Designing a helical minibinder against a Paenibacillus MPN domain-containing protein

How can a small protein cover oily side chains while satisfying the charged groups around them? This site on an MPN domain-containing protein from Paenibacillus poses that problem: a helix displays valine, leucine and tyrosine between an arginine and a glutamate, beside a loop of aromatic and polar residues. All structures and effects on binding here are computed, and none has been tested by experiment.

The target sequence: MIRISKQAYREMIAYCIQQQPHEACGFLSGYRGDSSVSDRIDRFIPVSNRSPRPENHFDMDPREVVSVLYQLETSGAILLGIAHSHPQAPPVPSGEDLLTAWHRTATHWIVSLQGSVPLAKVYRYAALDDGTVAWSGIPMIVED

The starting binder, our first baseline: MSRRERGEEEELQRELKKGRKALRKAIERAARKEKEGAPDATIREAAANYLEAVDLLQEKRVAAFFATLAKVP

Predicted starting complex, target first:
């Protein structure tokens, strides 16, 4: 189970809507608590999508990525999630999403705008011994 | 806490401190590559190295936690 503040959730959704018809992307951050149940996302940080085919692909700007990661490390915040949107697809990882998954302990958020109401799903990815990537859904709670 | 449990906790704290130092070095290297105007691929690799270090440190914390639980009768 992963927790997110209402403010971070709304900012993520709003940014995904604003970027249509392009895939939006960005980071979700928070602070580590004293126990595993106290980890909570309180910030969404948008990152420019530099994909040459941004309607159904995302490629985070690597310079912005470094800037964000540096800011998180130096402020004591932690990376808790990586988000992107599917403007015209369901909130399910694509094969390409799994091939570019490069952070195993972060949660992966997919916001689908295919329907009349945005639908976010959260996953954890795991690299298996045979080199494939498994994924599993994680329950989300929006709080505040 | 027993003497053995205290020694294990001290070893864990040394490993976590070493891991945090590695994280700092990795992100500083990535930032330097970015400031130097390195190619995108080089910057992506440096960021990926930082994230791998984050994953490894978190895996150490999780493994130590479960090892502690396995010792409880």
């Amino acid at each position: 189970m992963i927790r997110i503040s209402k403010q971070a959730y709304r900012e993520m959704i709003a940014y995904c809507i604003q970027q249509q018809p392009h895939e939006a992307c960005g980071f979700l951050s928070g602070y580590r608590g004293d126990s595993s149940v106290s980890d909570r996302i309180d910030r969404f940080i948008p990152v420019s999508n530099r994909s040459p085919r941004p309607e159904n692909h995302f490629d985070m700007d690597p310079r912005e990525v470094v800037s964000v990661l540096y800011q998180l490390e130096t402020s004591g915040a932690i990376l808790l999630g990586i988000a992107h949107s599917h403007p015209q697809a369901p909130p399910v990882p694509s094969g390409e999403d799994l091939l570019t998954a490069w952070h195993r302990t972060a949660t992966h958020w997919i916001v689908s705008l295919q329907g009349s109401v945005p639908l976010a799903k959260v996953y954890r990815y795991a690299a298996l011994d045979d080199g494939t990537v498994a994924w599993s859904g994680i329950p989300m709670i929006v709080e505040d | 806490m027993s003497r053995r449990e205290r020694g294990e906790e001290e070893e864990l704290q040394r490993e976590l401190k070493k891991g945090r130092k590695a994280l700092r070095k990795a992100i500083e290297r990535a930032a330097r590559k970015e400031k130097e105007g390195a190619p995108d691929a080089t910057i992506r690799e440096a960021a990926a190295n930082y994230l791998e270090a984050v994953d490894l440190l978190q895996e150490k914390r999780v493994a130590a936690f479960f090892a502690t639980l396995a010792k409880v009768p």

1. What happens with Ala38 to Met and Asp55 to Glu? Binder Ala38 hydrogen-bonds through its backbone to target Arg63, while Asp55 hydrogen-bonds to the target loop from His103 to Thr105. The variant is computed to be strongly unfavorable. Met38 keeps the backbone bond. Glu55 keeps a salt bridge to target Arg104 but loses the hydrogen bonds, perhaps because its carboxylate reaches too far.

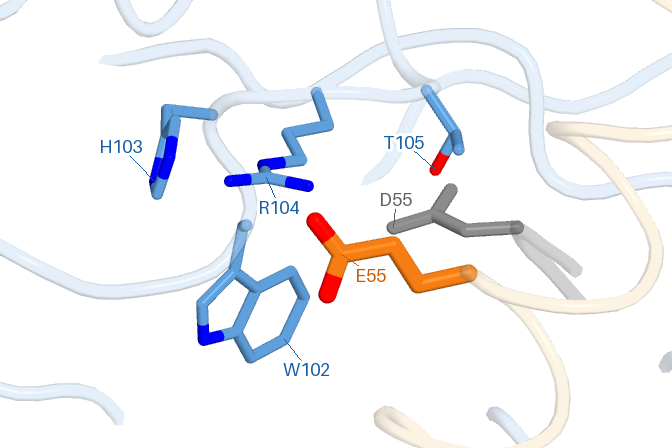
Asp55 to Glu, with the old side chain gray, the new one orange, and target Trp102, His103, Arg104 and Thr105 blue. These views use one predicted model apiece and draw its polar contacts as dashes; the text goes by what most predictions agree on, which may be fewer bonds.

2. How do Tyr50 to Arg and Gln58 to Asp fare? Binder Tyr50 lies against target Leu69 and hydrogen-bonds to Glu73; Gln58 touches target Thr105. The pair is computed to be highly unfavorable, with no reliable binding arrangement. Trading an aromatic ring for a charge beside a leucine may be costly, though either mutation could be responsible.

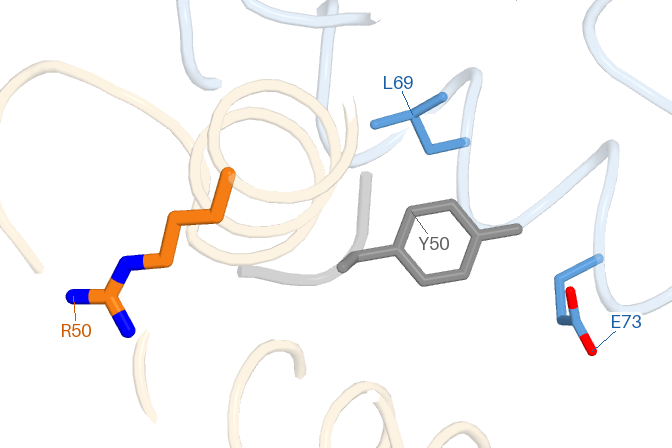
Tyr50 to Arg, laid onto the baseline pose, beside target Leu69 and Glu73.

3. What about Ile27 to Leu and Ala30 to Val, in the binder's first helix? Ile27 meets target Leu69, Tyr70 and Glu73, and Ala30 meets target Val66. This variant is computed to be favorable and becomes the baseline. The binder shifts, Leu27 keeps the same partners, and Val30 only grazes the target. Binder Ala48 and Leu51 reach target Trp102 and Leu79, respectively, so better overall seating may explain the gain.

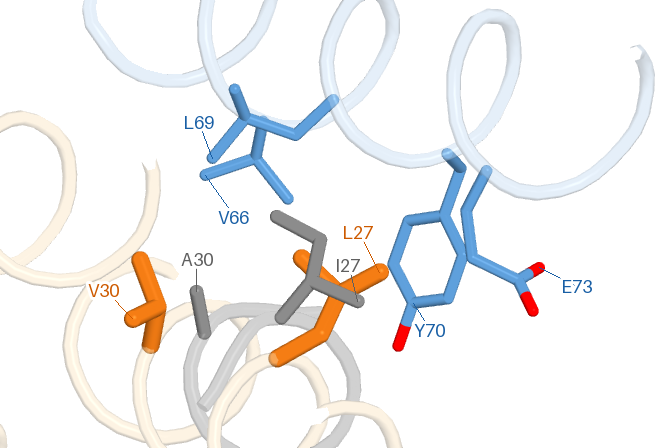
Ile27 to Leu and Ala30 to Val, with target Val66, Leu69, Tyr70 and Glu73.

4. What follows from Val30 to Ala and Glu34 to Ala? Binder Val30 brushes target Val66 and Leu69; Glu34 touches Val66 and forms a salt bridge with target Arg63. The change is computed to be favorable, and both alanines enter the baseline. Ala30 rests on Val66, Ala34 bonds to Arg63 through its backbone, and the shifted helix brings binder Arg24 and Glu28 onto the target. Small side chains may let the helices nestle together.

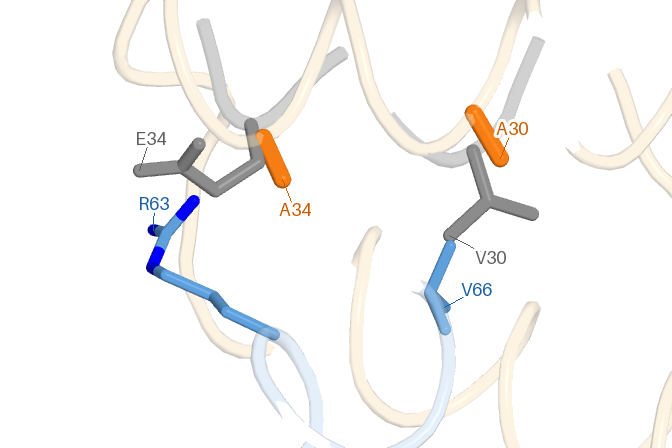
Glu34 to Ala and Val30 to Ala, with the old binder laid onto the new pose, near target Arg63 and Val66.

5. Where do Ala34 to Ser, Ala38 to Gly and Glu52 to Gln lead? Both alanines make backbone hydrogen bonds to target Arg63, and Glu52 pairs with target Arg104. Together they are computed to be strongly unfavorable, and the model cannot place the binder with confidence. Serine and glycine may loosen the helix end and following loop, while glutamine removes a charge.

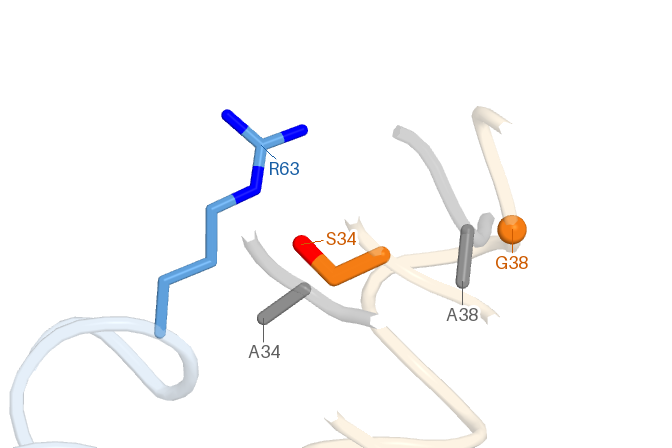
Ala34 to Ser and Ala38 to Gly, near target Arg63.

6. And Ala38 to Glu, Arg44 to Phe and Glu59 to Thr? Binder Ala38 bonds to target Arg63, Arg44 pairs with target Asp59 and touches Pro62, and binder Glu59 pairs with target Arg104. The result is computed to be very unfavorable, again without a dependable pose. Neither phenylalanine nor threonine can form a salt bridge, which may account for it.

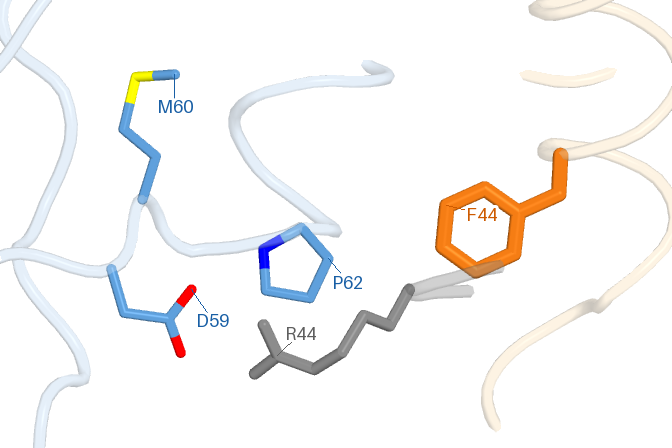
Arg44 to Phe, laid onto the baseline pose, with target Asp59, Met60 and Pro62.

7. What comes of Leu23 to Lys, Leu27 to Tyr and Glu28 to Ala? Leu23 grazes target Glu73, Leu27 covers target Leu69 and Tyr70, and Glu28 leans on that tyrosine. The trio is computed to be markedly unfavorable. Lys23 gains a salt bridge to Glu73 and Tyr27 keeps leucine's partners, but Ala28 and binder Arg24 lose their packing. The larger ring may unseat the helix.

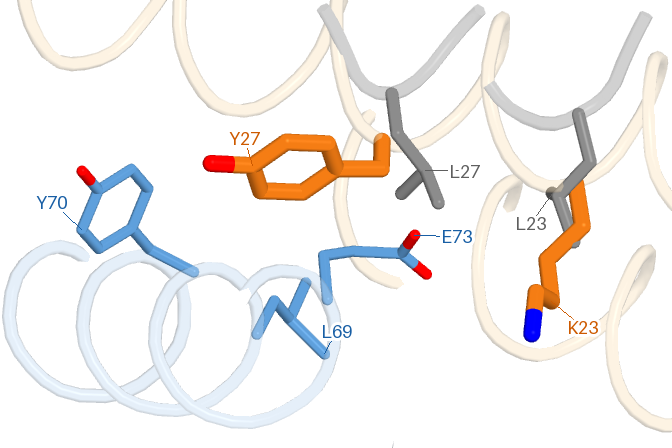
Leu27 to Tyr and Leu23 to Lys, with the old binder laid onto the new pose, beside target Leu69, Tyr70 and Glu73.

8. How does the site receive Ala34 to Val and Asp55 to Tyr? Ala34 sits against target Arg63, and Asp55 hydrogen-bonds to target Arg104 and Thr105. This pairing is computed to be strongly unfavorable. Val34 adds contact with target Val66 but loses the backbone bond, and Tyr55 settles only on Thr105. The ring seems to surrender hydrogen bonds for little packing.

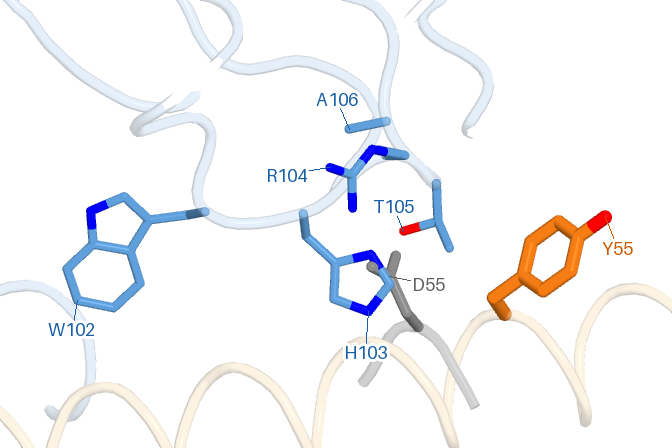
Asp55 to Tyr, beside the target loop from Trp102 to Ala106.

9. What do Arg20 to Tyr, Glu28 to Asn and Glu52 to Asp do? Arg20 skims target Glu73, Glu28 lies on target Tyr70, and Glu52 pairs with target Arg104. They are computed to be highly unfavorable. Tyr20 still only skims Glu73, Asn28 scarcely reaches Tyr70, and Asp52 has no stable partner. The shortened side chains probably lack reach.

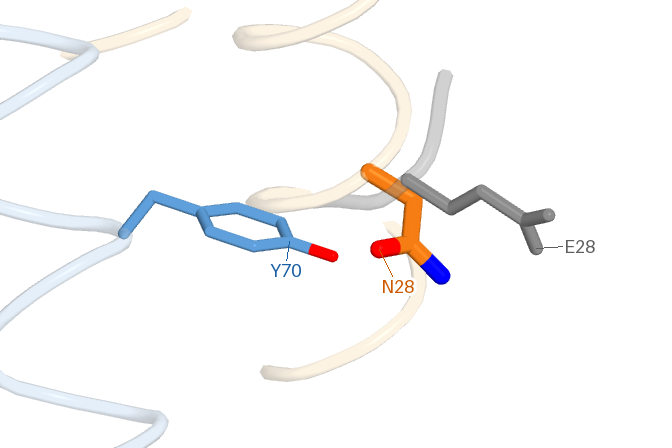
Glu28 to Asn, with the old binder laid onto the new pose, near target Tyr70.

10. What of Leu27 to Ile, Glu28 to Phe and Arg61 to Leu? Leu27 touches target Leu69, it and Glu28 both touch Tyr70, and binder Arg61 sits near the like-charged target Arg104. The set is computed to be very unfavorable. Ile27 and Phe28 keep their partners and the repulsion disappears, although binder Ala47 leaves target Pro62 and Val65. The contacts offer no clear explanation for so large a loss.

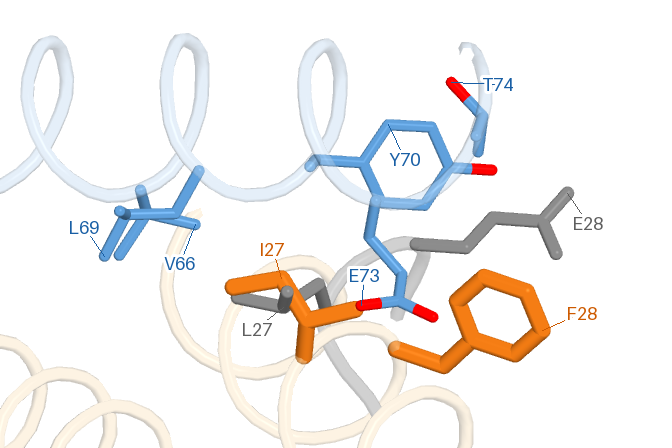
Leu27 to Ile and Glu28 to Phe, with target Val66, Leu69, Tyr70, Glu73 and Thr74.

11. How do Ala31 to Leu, Asp40 to Glu and Asp55 to Leu play out? Ala31 grazes target Val66, Asp40 pairs with target Arg50 and Arg63, and Asp55 hydrogen-bonds to target Arg104 and Thr105. The combination is computed to be favorable, and all three join the baseline. Leu31 spreads over target Val66, Ser67 and Tyr70, Glu40 retains Arg50, and Leu55 fits against target Leu79, His103 and Ala106. Added nonpolar burial plausibly outweighs the lost polar bonds, though no single mutation can be credited.

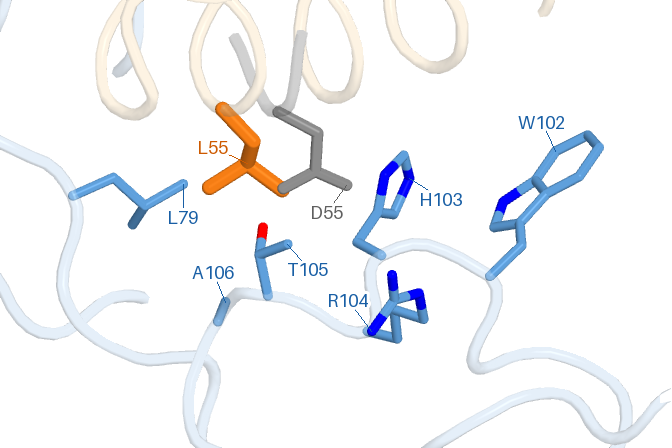
Asp55 to Leu, with target Leu79 and the loop from Trp102 to Ala106.

12. What happens with Leu23 to Phe and Val54 to Tyr? Leu23 brushes target Glu73, and Val54 rests on target Leu69. This variant is computed to be strongly unfavorable. Phe23 meets Glu73 and Tyr54 extends to target Leu79, but the binder moves and its Arg24 and Leu27 lose contacts. The rings may crowd out existing packing.

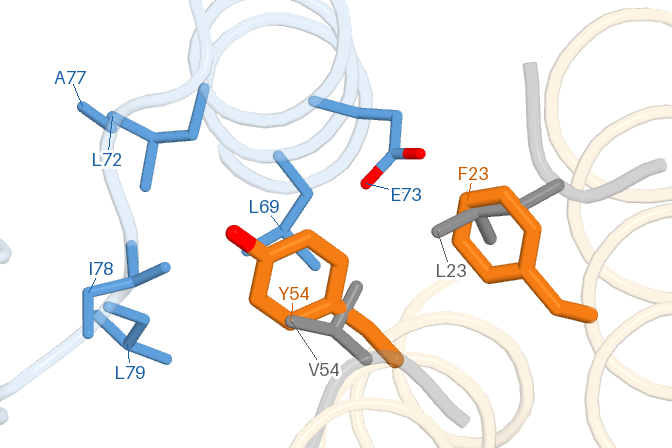
Val54 to Tyr and Leu23 to Phe, with target Leu69, Leu72, Glu73, Ala77, Ile78 and Leu79.

13. What about Ala34 to Gln and Glu52 to Tyr? Ala34 touches target Arg63, while Glu52 now only grazes target Trp102. The pair is computed to be unfavorable. Gln34 stays on Arg63 and Tyr52 leans on Trp102, yet binder Arg24 and Leu27 again lose packing. A gain at the rim apparently fails to repay disturbance along the first helix.

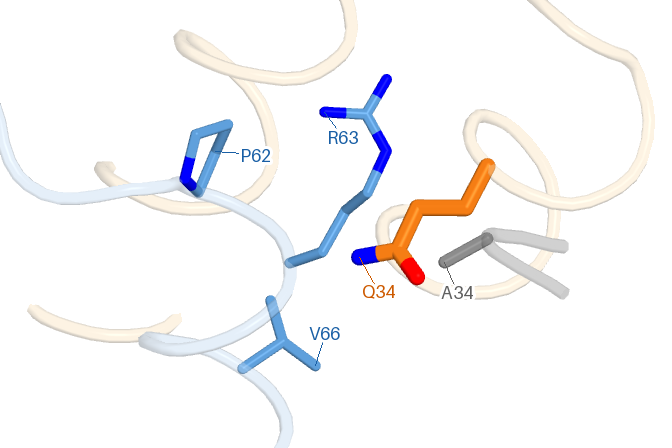
Ala34 to Gln, with target Pro62, Arg63 and Val66.

14. Where do Leu27 to Asp, Leu51 to Gln and Glu52 to Ser take us? Both leucines cover target Leu69, with Leu27 also on Tyr70 and Leu51 on His103; Glu52 skims target Trp102. The variant is computed to be highly unfavorable, and no trustworthy pose emerges. Polar groups likely pay to shed water against this oily patch and get little back.

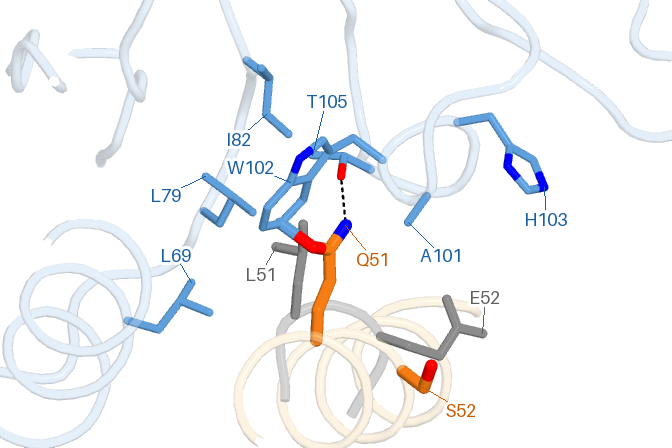
Leu51 to Gln and Glu52 to Ser, with target Leu69, Leu79, Ile82, Ala101, Trp102, His103 and Thr105.

15. How do Leu23 to Met and Leu31 to Met compare? Leu23 grazes target Glu73, and Leu31 spans target Val66, Ser67 and Tyr70. They are computed to be markedly unfavorable. Met23 remains peripheral, Met31 misses Ser67, and the binder shifts, breaking its Glu28 hydrogen bond to Tyr70. Shape may matter here as much as hydrophobicity.

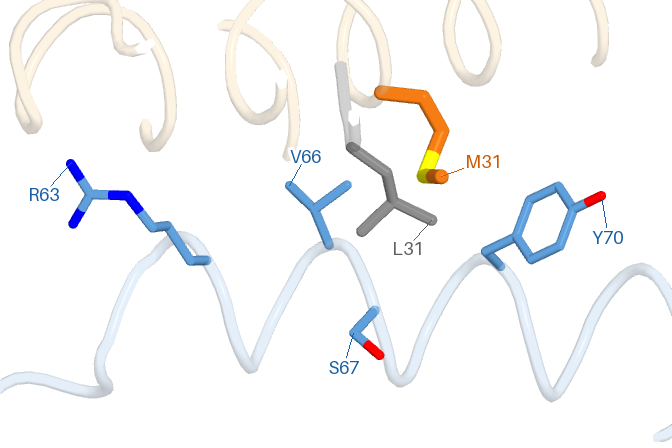
Leu31 to Met, with target Arg63, Val66, Ser67 and Tyr70.

16. And Glu28 to Trp, Arg44 to Leu and Ala47 to Ile? Glu28 hydrogen-bonds to target Tyr70, Arg44 pairs with target Asp59, and Ala47 touches target Pro62 and Val65. The outcome is computed to be very unfavorable. The hydrogen bond and salt bridge vanish. Ile47 adds target Val66, but binder Leu51 and Val54 leave target Leu69, suggesting that the extra bulk levers the second helix away.

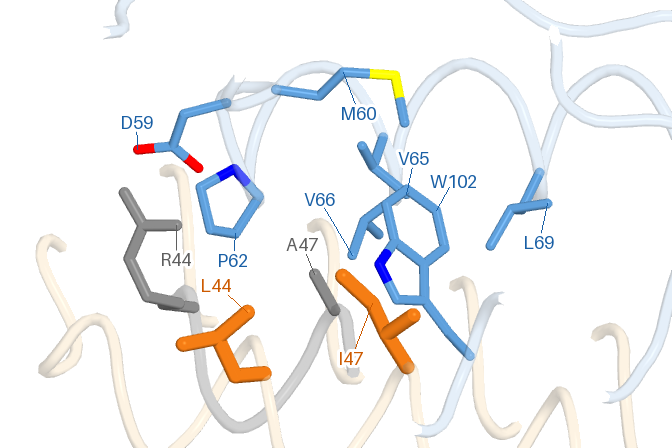
Ala47 to Ile and Arg44 to Leu, with target Asp59, Met60, Pro62, Val65, Val66, Leu69 and Trp102.

17. What follows from Leu27 to Glu and Glu40 to Asp? Leu27 lies on target Leu69 and Tyr70, and Glu40 pairs with target Arg50. This change is computed to be unfavorable. Asp40 regains the bridge to target Arg63, but Glu27 gives up Leu69. A carboxylate probably suits that nonpolar surface poorly, especially near target Glu73.

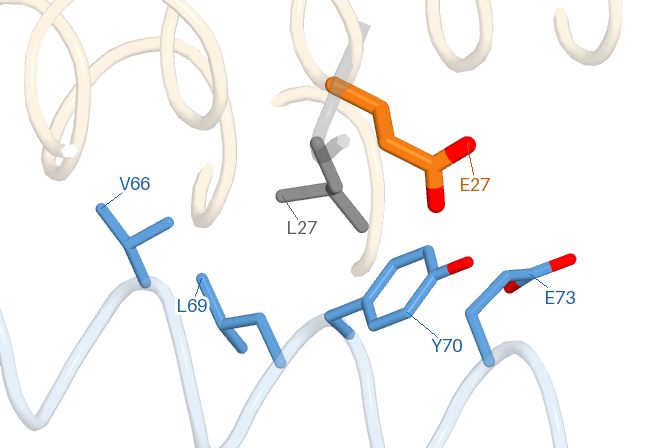
Leu27 to Glu, with target Val66, Leu69, Tyr70 and Glu73.

18. What do Arg20 to Phe, Ala30 to Leu and Leu31 to Ser bring? Arg20 now forms a salt bridge with target Glu73, Ala30 touches target Val66, and Leu31 covers Val66, Ser67 and Tyr70. The trio is computed to be strongly unfavorable. Phe20 finds no lasting partner, Leu30 stays on Val66, and Ser31 keeps only Tyr70. Lost charge pairing and thinner packing probably both contribute.

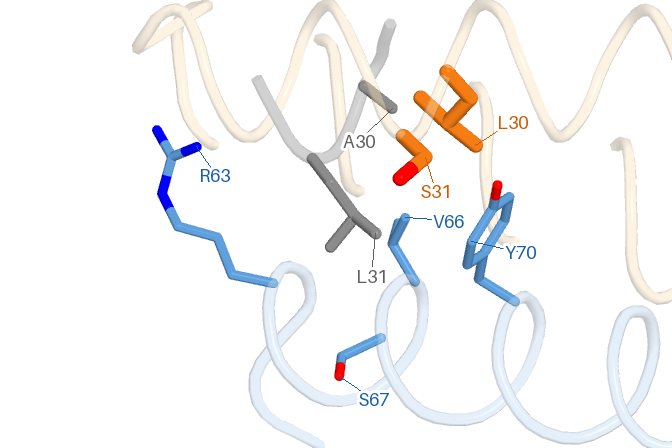
Leu31 to Ser and Ala30 to Leu, with target Arg63, Val66, Ser67 and Tyr70.

19. How do Arg20 to Lys, Arg24 to Met and Ala48 to Gly fare? Arg20 bonds to the side chain and backbone of target Glu73, Arg24 rests on Glu73 and Thr74, and Ala48 grazes target Trp102. The variant is computed to be highly unfavorable, with its placement uncertain. Lysine may not reproduce arginine's bonds, methionine removes a charge near Glu73, and glycine may weaken the helix.

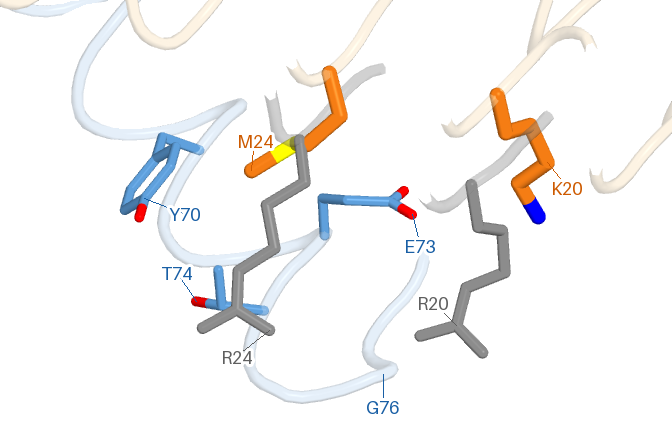
Arg24 to Met and Arg20 to Lys, with target Tyr70, Glu73, Thr74 and Gly76.

The best design is variant 11, which carries Ile27 to Leu, Ala31 to Leu, Glu34 to Ala, Asp40 to Glu and Asp55 to Leu. It is computed to be far more favorable than the start, with a confidently modeled interface.

Its sequence: MSRRERGEEEELQRELKKGRKALRKALERALRKAKEGAPEATIREAAANYLEAVLLLQEKRVAAFFATLAKVP

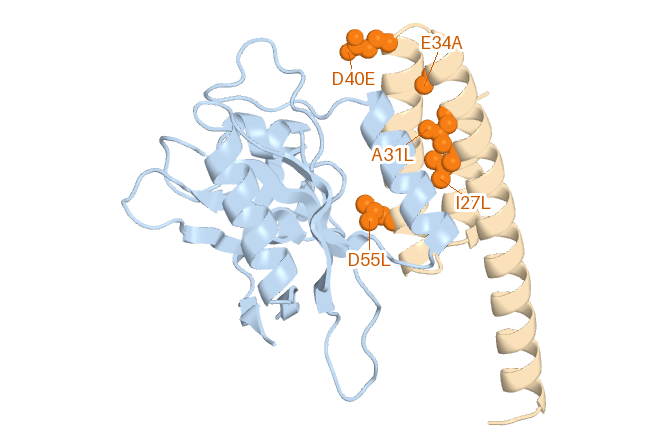
The whole final complex, with the target pale blue, the binder pale orange, and side chains that differ from the start as orange spheres.

So what does this target want? The predictions favor an aliphatic center: binder Leu27, Leu31, Leu51 and Val54 over the target helix bearing Val66, Leu69 and Tyr70, and binder Leu55 against target Leu79, His103 and Ala106. They favor alanine at binder positions 30, 34 and 47, where the helices appear to approach closely. Around the rim they favor long polar side chains, with binder Arg20 and Arg24 at target Glu73, Glu28 at target Tyr70, Glu40 at target Arg50, Arg44 at target Asp59, Gln58 at target Leu79, and Glu59 at target Thr105.

Because the mutations come in groups, these preferences are inferences. The predictions argue against polar groups in the oily center, aromatic rings in place of its aliphatic residues, and glycine in or beside the helices. An extra contact or salt bridge is not expected to help if it unseats the packing already there.